# Reshaping a minibinder against ribosome-binding factor A

The target is bacterial ribosome-binding factor A.

Target sequence: MATTFRADRAAEAIRMSISKALREDINDPTLQEVTITKVEVTHDLSYARLYFTVMGDDQIVARNEALAGFTRAMPFLRSRVGEEVPLRSVPELGFKYDKGIENAMRLEEIFAELPELRKD

Starting binder: QPIEVLYVGQDKNGNYVVIFRFGGKIYRVRAKKPEDLEKVMLGDVDSVFAFEEVDEDDYDEVTIDLQ

Folding the sequences together gives this model.
Amino acid sequence: MATTFRADRAAEAIRMSISKALREDINDPTLQEVTITKVEVTHDLSYARLYFTVMGDDQIVARNEALAGFTRAMPFLRSRVGEEVPLRSVPELGFKYDKGIENAMRLEEIFAELPELRKD
Amino acid sequence: QPIEVLYVGQDKNGNYVVIFRFGGKIYRVRAKKPEDLEKVMLGDVDSVFAFEEVDEDDYDEVTIDLQ
């Protein structure tokens, strides 16, 4: 997704702006355990895809709730990006759960306890 | 079966988009307002349009649909 130097720099700035807003300005309880792990920006800088992980006992419930929280916060988050990131136009935002981080963590758990935790 | 929400965002026309898995298939729907999109995440699809099944192999390339 991010394939240019400008897009990579924009992605990093957006990640920092959104992460800051989530930490400092958002009180929504569904977003309190969320971490933005990666941002990809299109070549024309019109769209930003944000990847996140979420802590919780039930990952699907926590993930669904976080995505609902992002929907409620999306106009505010986009406005904050427009204020803090020097872009010609503010990209539209999209939020996607980061399956790659969860898969890596699961593989580490399996390897750590290999003989007793292998399951389908 | 529970809904697994995979993505929320906006398309090029300013509509709100959610992509979710249900019953082993992936779907994309759109809504005019963000609160209507939130209803989809709670299982309420009365306020959505452009309901479409999306191929899992095309998810990252097509279903975010920047058009």
């Amino acid at each position: 997704m991010a394939t240019t130097f400008r897009a990579d720099r924009a992605a990093e700035a957006i990640r920092m702006s959104i992460s800051k807003a989530l930490r400092e300005d958002i009180n929504d309880p569904t977003l309190q355990e969320v971490t933005i792990t990666k941002v990809e920006v299109t070549h024309d800088l019109s769209y930003a895809r944000l990847y996140f992980t979420v802590m919780g006992d039930d990952q699907i419930v926590a993930r669904n709730e976080a995505l609902a929280g992002f929907t409620r916060a999306m106009p505010f988050l986009r406005s904050r990006v427009g204020e803090e990131v020097p872009l010609r136009s503010v990209p539209e935002l999209g939020f996607k759960y980061d399956k790659g981080i969860e898969n890596a963590m699961r593989l580490e758990e399996i390897f750590a306890e290999l003989p007793e935790l292998r399951k389908d | 079966q529970p809904i697994e929400v995979l993505y929320v965002g906006q398309d090029k026309n300013g509509n709100y988009v959610v992509i979710f898995r249900f019953g082993g298939k992936i779907y994309r729907v759109r809504a005019k307002k963000p609160e209507d999109l939130e209803k989809v995440m709670l299982g309420d699809v009365d306020s959505v349009f452009a309901f479409e099944e999306v191929d899992e192999d095309d998810y990252d390339e097509v279903t975010i649909d920047l058009q």

All structures and binding outcomes here are computed predictions, untested by experiment.

## Design 1: T63F

In the T63F variant, the binder's predicted hold on the target is stronger. The starting binder cannot be placed reliably, but with Phe63 in its second helix it settles onto the target, the ring lying against the target's Arg49. An aromatic face probably covers that long side chain better than threonine can. This becomes the working design.

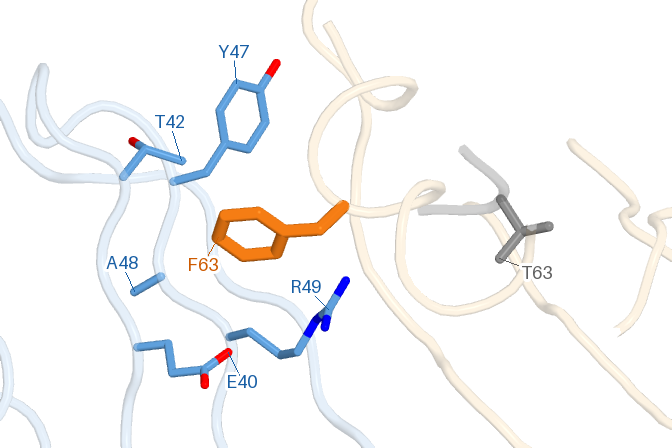
T63F near the target's Tyr47 and Arg49, with the old binder overlaid on the new pose: old side chain gray, new orange, target residues blue. The close-ups each come from a single predicted structure, whose polar contacts are dashed; the text counts only contacts that most of the models share.

## Design 2: Y16W, P34I

The Y16W/P34I variant is predicted to bind less strongly than the working design. The binder's Tyr16 rests on the target's Thr71, which Pro34 only grazes; after the swaps there is no dependable pose. Extra bulk may crowd this spot, though either swap could be responsible. Both are dropped.

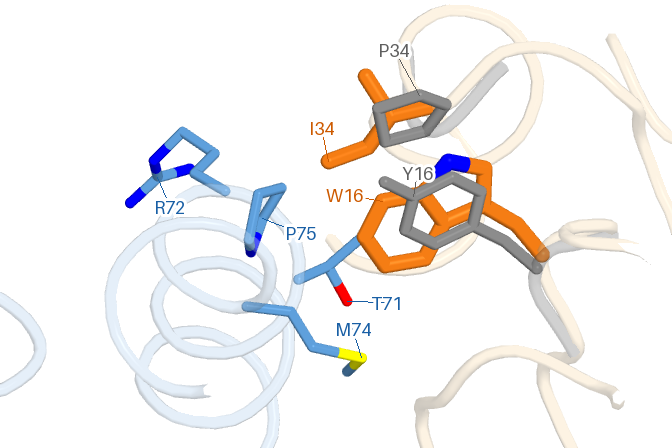
Y16W and P34I overlaid on the earlier pose, near the target's Thr71 and Met74.

## Design 3: Q10R

The thing to know about Q10R is that it greatly weakens the modelled interaction. Gln10, on the binder's first strand, lies against the target's Met74. With arginine the binder no longer docks convincingly, perhaps because a longer, charged side chain is hard to accommodate in this background. Gln10 stays.

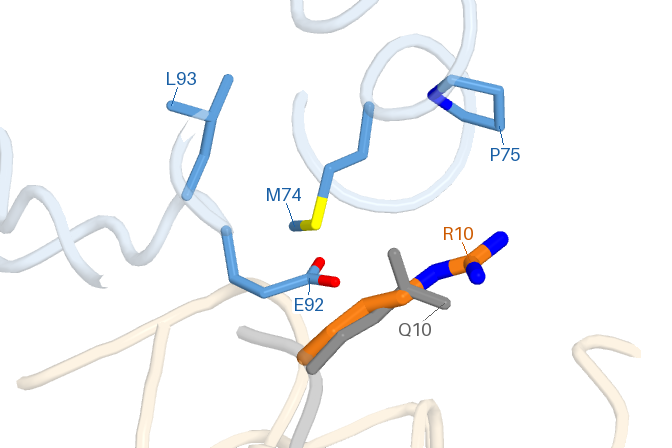
Q10R overlaid on the earlier pose, beside the target's Met74, Glu92 and Leu93.

## Design 4: Y16H, L66W

Y16H with L66W is unfavorable for predicted binding. In the working design, Tyr16 covers the target's Thr71, and Leu66 makes a backbone hydrogen bond to the target's Tyr47. The variant has no reliable placement and is discarded. Both failed replacements of Tyr16 come with another swap, so a preference for tyrosine is only a suspicion.

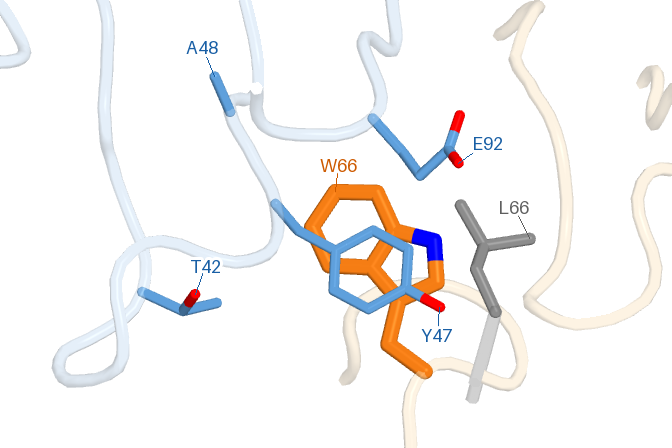
L66W overlaid on the earlier pose, near the target's Thr42 and Tyr47.

## Design 5: E4N, K12D, D60S

In the E4N/K12D/D60S variant, the computed hold is much weaker. The swaps remove the acids from two salt bridges, binder Glu4 to target Arg63 and binder Asp60 to target Lys96. They also reverse the charge of binder Lys12, which has a backbone hydrogen bond to target Tyr47. No convincing pose survives, plausibly because the bridges are gone, and none of the swaps is kept.

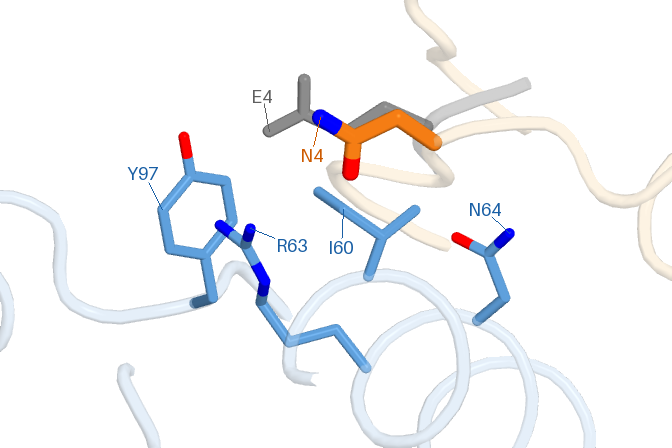
E4N overlaid on the earlier pose, beside the target's Ile60 and Arg63.

## Design 6: Y7E

The Y7E variant is expected to bind more strongly than the working design. The binder's Tyr7 lies over the target's Gly94 and Phe95. Glutamate instead forms a salt bridge with the target's Arg49, hydrogen-bonds to its Tyr47 and leans on its Lys96, so an acid seems to suit this basic patch. Binder Ile64 also reaches Tyr47, and a close approach between binder Arg21 and target Lys99, both positive, disappears. Y7E joins T63F in the working design.

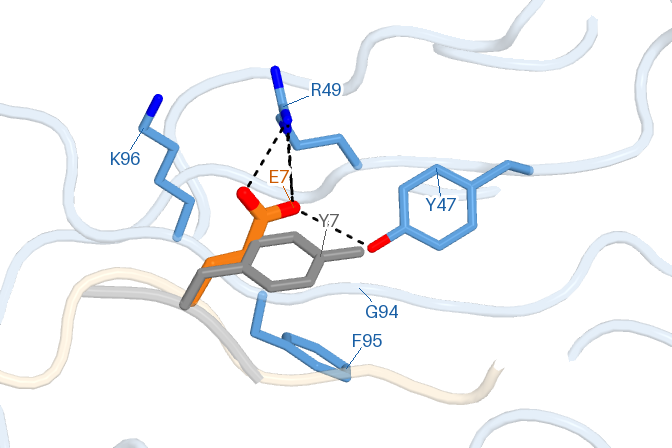
Y7E among the target's Tyr47, Arg49, Phe95 and Lys96.

## Design 7: V5Q, L6G, E38R

Together, V5Q, L6G and E38R sharply weaken the predicted interaction. The binder's Val5 sits against the target's Asn64 and Leu67, its Leu6 makes only glancing contact, and its Glu38 pairs with the target's Arg72. The variant cannot be placed with confidence. Glutamine may spoil the packing, glycine may loosen the strand, and arginine may repel Arg72; these effects cannot be separated. The working design stands.

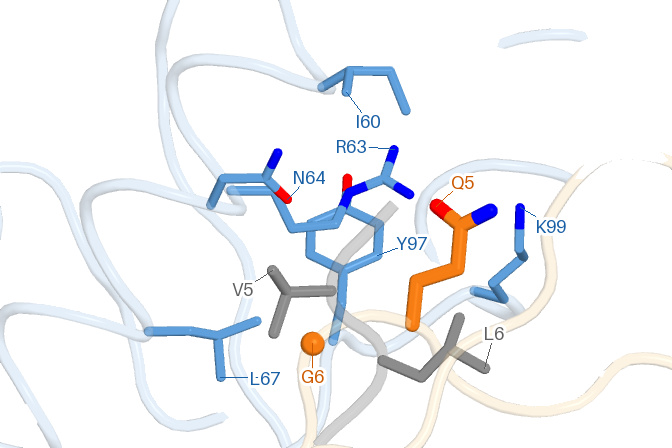
V5Q and L6G overlaid on the earlier pose, near the target's Asn64, Leu67 and Tyr97.

## Design 8: M41L, F63H

M41L with F63H is unfavorable for modelled binding. The binder's Met41 spans the target's Ala68 and Thr71, whereas leucine meets its Asn64, and binder Leu37 picks up Thr71. The binder's Phe63, now lying on target Tyr47, gives way to a histidine with no lasting contact. Poorer hydrophobic coverage is a likely cost, and neither swap is retained.

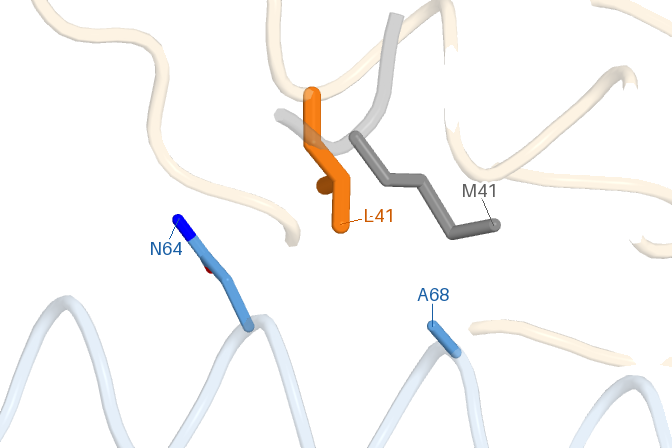
M41L near the target's Asn64 and Ala68, with the old binder overlaid on the new pose.

## Design 9: V5I, Q10N, E38K

In the V5I/Q10N/E38K variant, the predicted hold is far weaker. The binder's Ile5 keeps valine's contacts, so suspicion falls on the other swaps. Its shorter Asn10 loses both the packing on target Met74 and a main-chain hydrogen bond with target Leu93, while its Lys38 forfeits the bridge to target Arg72. Binder Val8 and Met41 also slip off target Phe95 and Thr71, respectively. All three swaps are dropped.

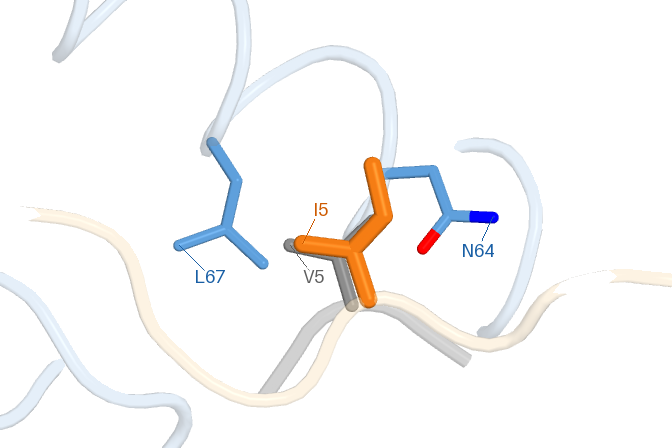
V5I beside the target's Asn64 and Leu67.

## Design 10: D11Y, L42N, D60Q

The D11Y/L42N/D60Q variant is computed to bind less strongly than the working design. Binder position 11 only brushes the target's Glu92 either way. The binder's Asn42 gives up leucine's packing on target Glu65, and its Gln60 loses aspartate's faint contacts with target Arg49 and Lys96. These small losses may add up, and the variant is set aside.

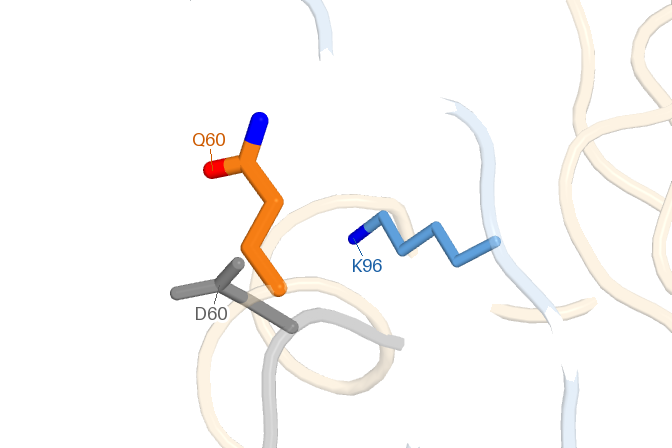
D60Q near the target's Lys96.

## Design 11: E7R

The point about E7R is that it severely weakens the predicted interaction. It replaces the binder's acid with a positive charge beside the target's Arg49 and Lys96, and no trustworthy pose remains. Repulsion is the natural reading. Glu7 stays.

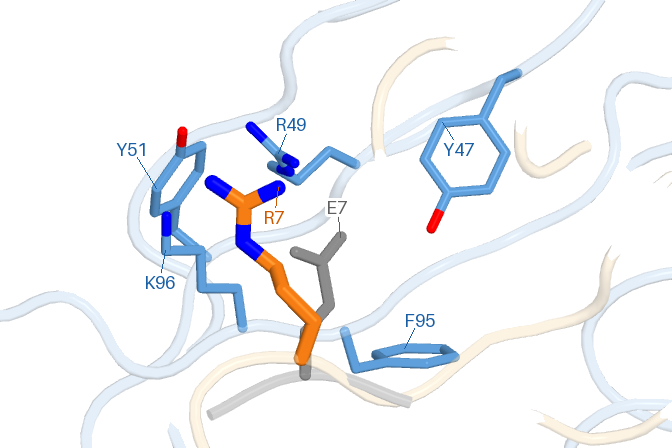
E7R overlaid on the earlier pose, near the target's Tyr47, Arg49 and Lys96.

## Design 12: E7F

E7F is strongly unfavorable for predicted binding. Phenylalanine lies on the target's Gly94 and Phe95, as tyrosine did, without glutamate's salt bridge or hydrogen bond. Binder Met41 and Ile64 lose contacts, and binder Arg21 again approaches target Lys99. Ring packing apparently cannot replace the charge pairing, so Glu7 is kept.

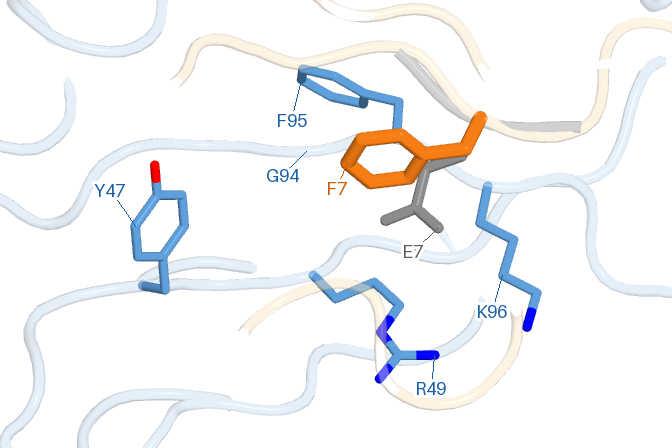
E7F among the target's Arg49, Gly94, Phe95 and Lys96.

## Design 13: Q10R, E38I

In the Q10R/E38I variant, the modelled hold is stronger. The binder's Arg10 preserves glutamine's packing on target Met74 and its main-chain bond to target Leu93. The binder's Ile38 trades a salt bridge for packing across the target's Ala68, Thr71 and Arg72, although binder Glu7 loses its hydrogen bond to target Tyr47.

Q10R alone fares badly in design 3, so context evidently matters. Ile38, the acquired Glu7 or both may make arginine tolerable. Both swaps enter the working design.

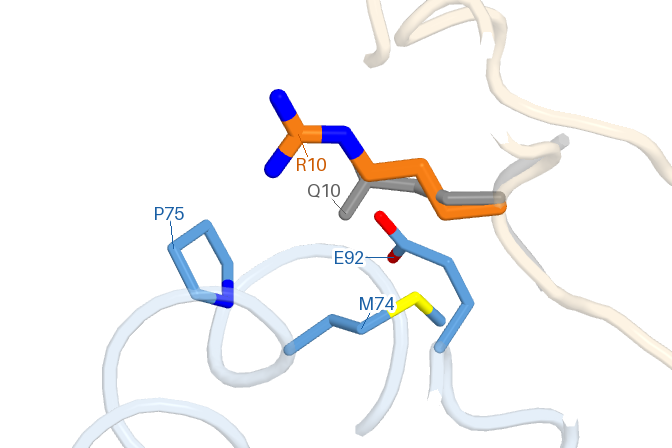
Q10R beside the target's Met74, Pro75 and Glu92.

## Design 14: R10A, Y16D

The R10A/Y16D variant is predicted to bind less strongly than the working design. The binder's Ala10 no longer reaches target Met74 or bonds to target Leu93, and its Asp16 loses tyrosine's contacts with target Thr71 and Met74. Together they probably leave the methionine poorly covered. Neither is carried forward.

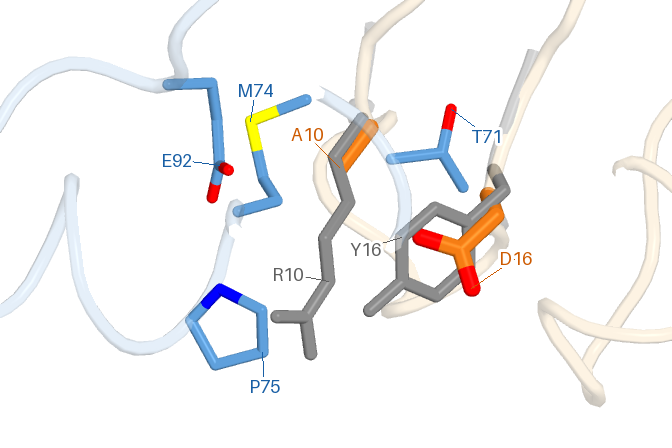
R10A and Y16D near the target's Thr71 and Met74.

## Design 15: G9Y, L42Y

What matters about G9Y with L42Y is that the pair strengthens the computed interaction. Where the binder's Gly9 only skims the surface, tyrosine rests against target Tyr47. Binder Leu42, by now without a stable contact, becomes a tyrosine that hydrogen-bonds to target Glu65, and binder Val8 gains target Met74. The added reach of either ring could explain the gain. Both are kept.

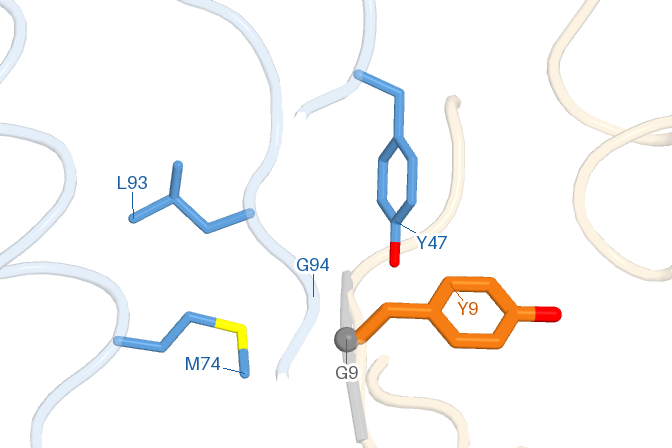
G9Y among the target's Tyr47, Met74, Leu93 and Gly94.

## Design 16: P2M, P34A, V54I

The combination of P2M, P34A and V54I is favorable for predicted binding. The binder's Met2 reaches target Ile60, where proline has no regular contact, and its Ala34 turns a light touch on target Thr71 into proper packing. Binder position 54 stays off the interface. Binder Lys12 regains its backbone bond to target Tyr47, though binder Arg21 is again near target Lys99. The new packing plausibly outweighs that repulsion, and all three swaps are kept.

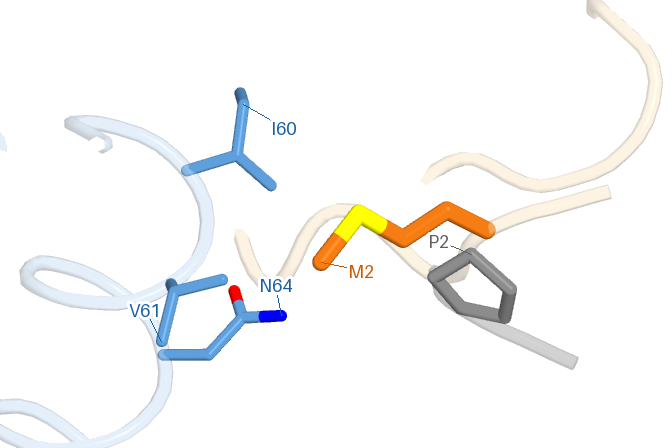
P2M near the target's Ile60, Val61 and Asn64.

## The resulting binder

Design 16 is the best overall, carrying P2M, Y7E, G9Y, Q10R, P34A, E38I, L42Y, V54I and T63F. Its interface is confidently modelled, and its predicted binding is far better than the starting binder's.

Final sequence: QMIEVLEVYRDKNGNYVVIFRFGGKIYRVRAKKAEDLIKVMYGDVDSVFAFEEIDEDDYDEVFIDLQ

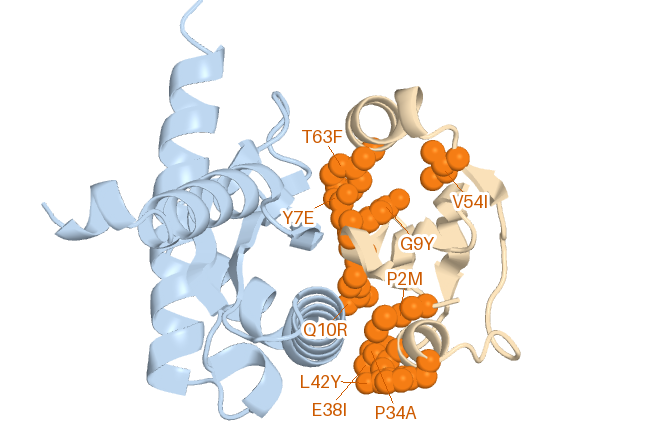
The final complex, with the target pale blue, the binder pale orange and the changed side chains as orange spheres.

## What this target wants

The predictions favor a binder strand anchored by backbone hydrogen bonds, from Ile3 and Val5 to the target's Asn64 and from Val8 to its Phe95. Acids meet the nearby basic residues: binder Glu4, Glu7 and Asp60 pair with target Arg63, Arg49 and Lys96, respectively. Glu7 and the aromatic Phe63, both against Arg49, have the clearest support because each is tested alone.

Along the target's helical surface, the models prefer nonpolar packing: binder Met2 on Ile60, Val5 and Val8 on Leu67, and Tyr16, Ala34, Ile38 and Met41 around Ala68 and Thr71. They also favor a side chain at binder position 10 long enough to cover target Met74, and a tyrosine at 42 reaching target Glu65. These preferences rest mostly on contacts and combined swaps.

The clearest thing to avoid is arginine or an aromatic ring at binder position 7. Variants that remove the acids at 4 and 60, put a positive charge at 38, or shorten 10 and 16 also fare worse in the predictions. Arginine at 10 needs checking in each new background.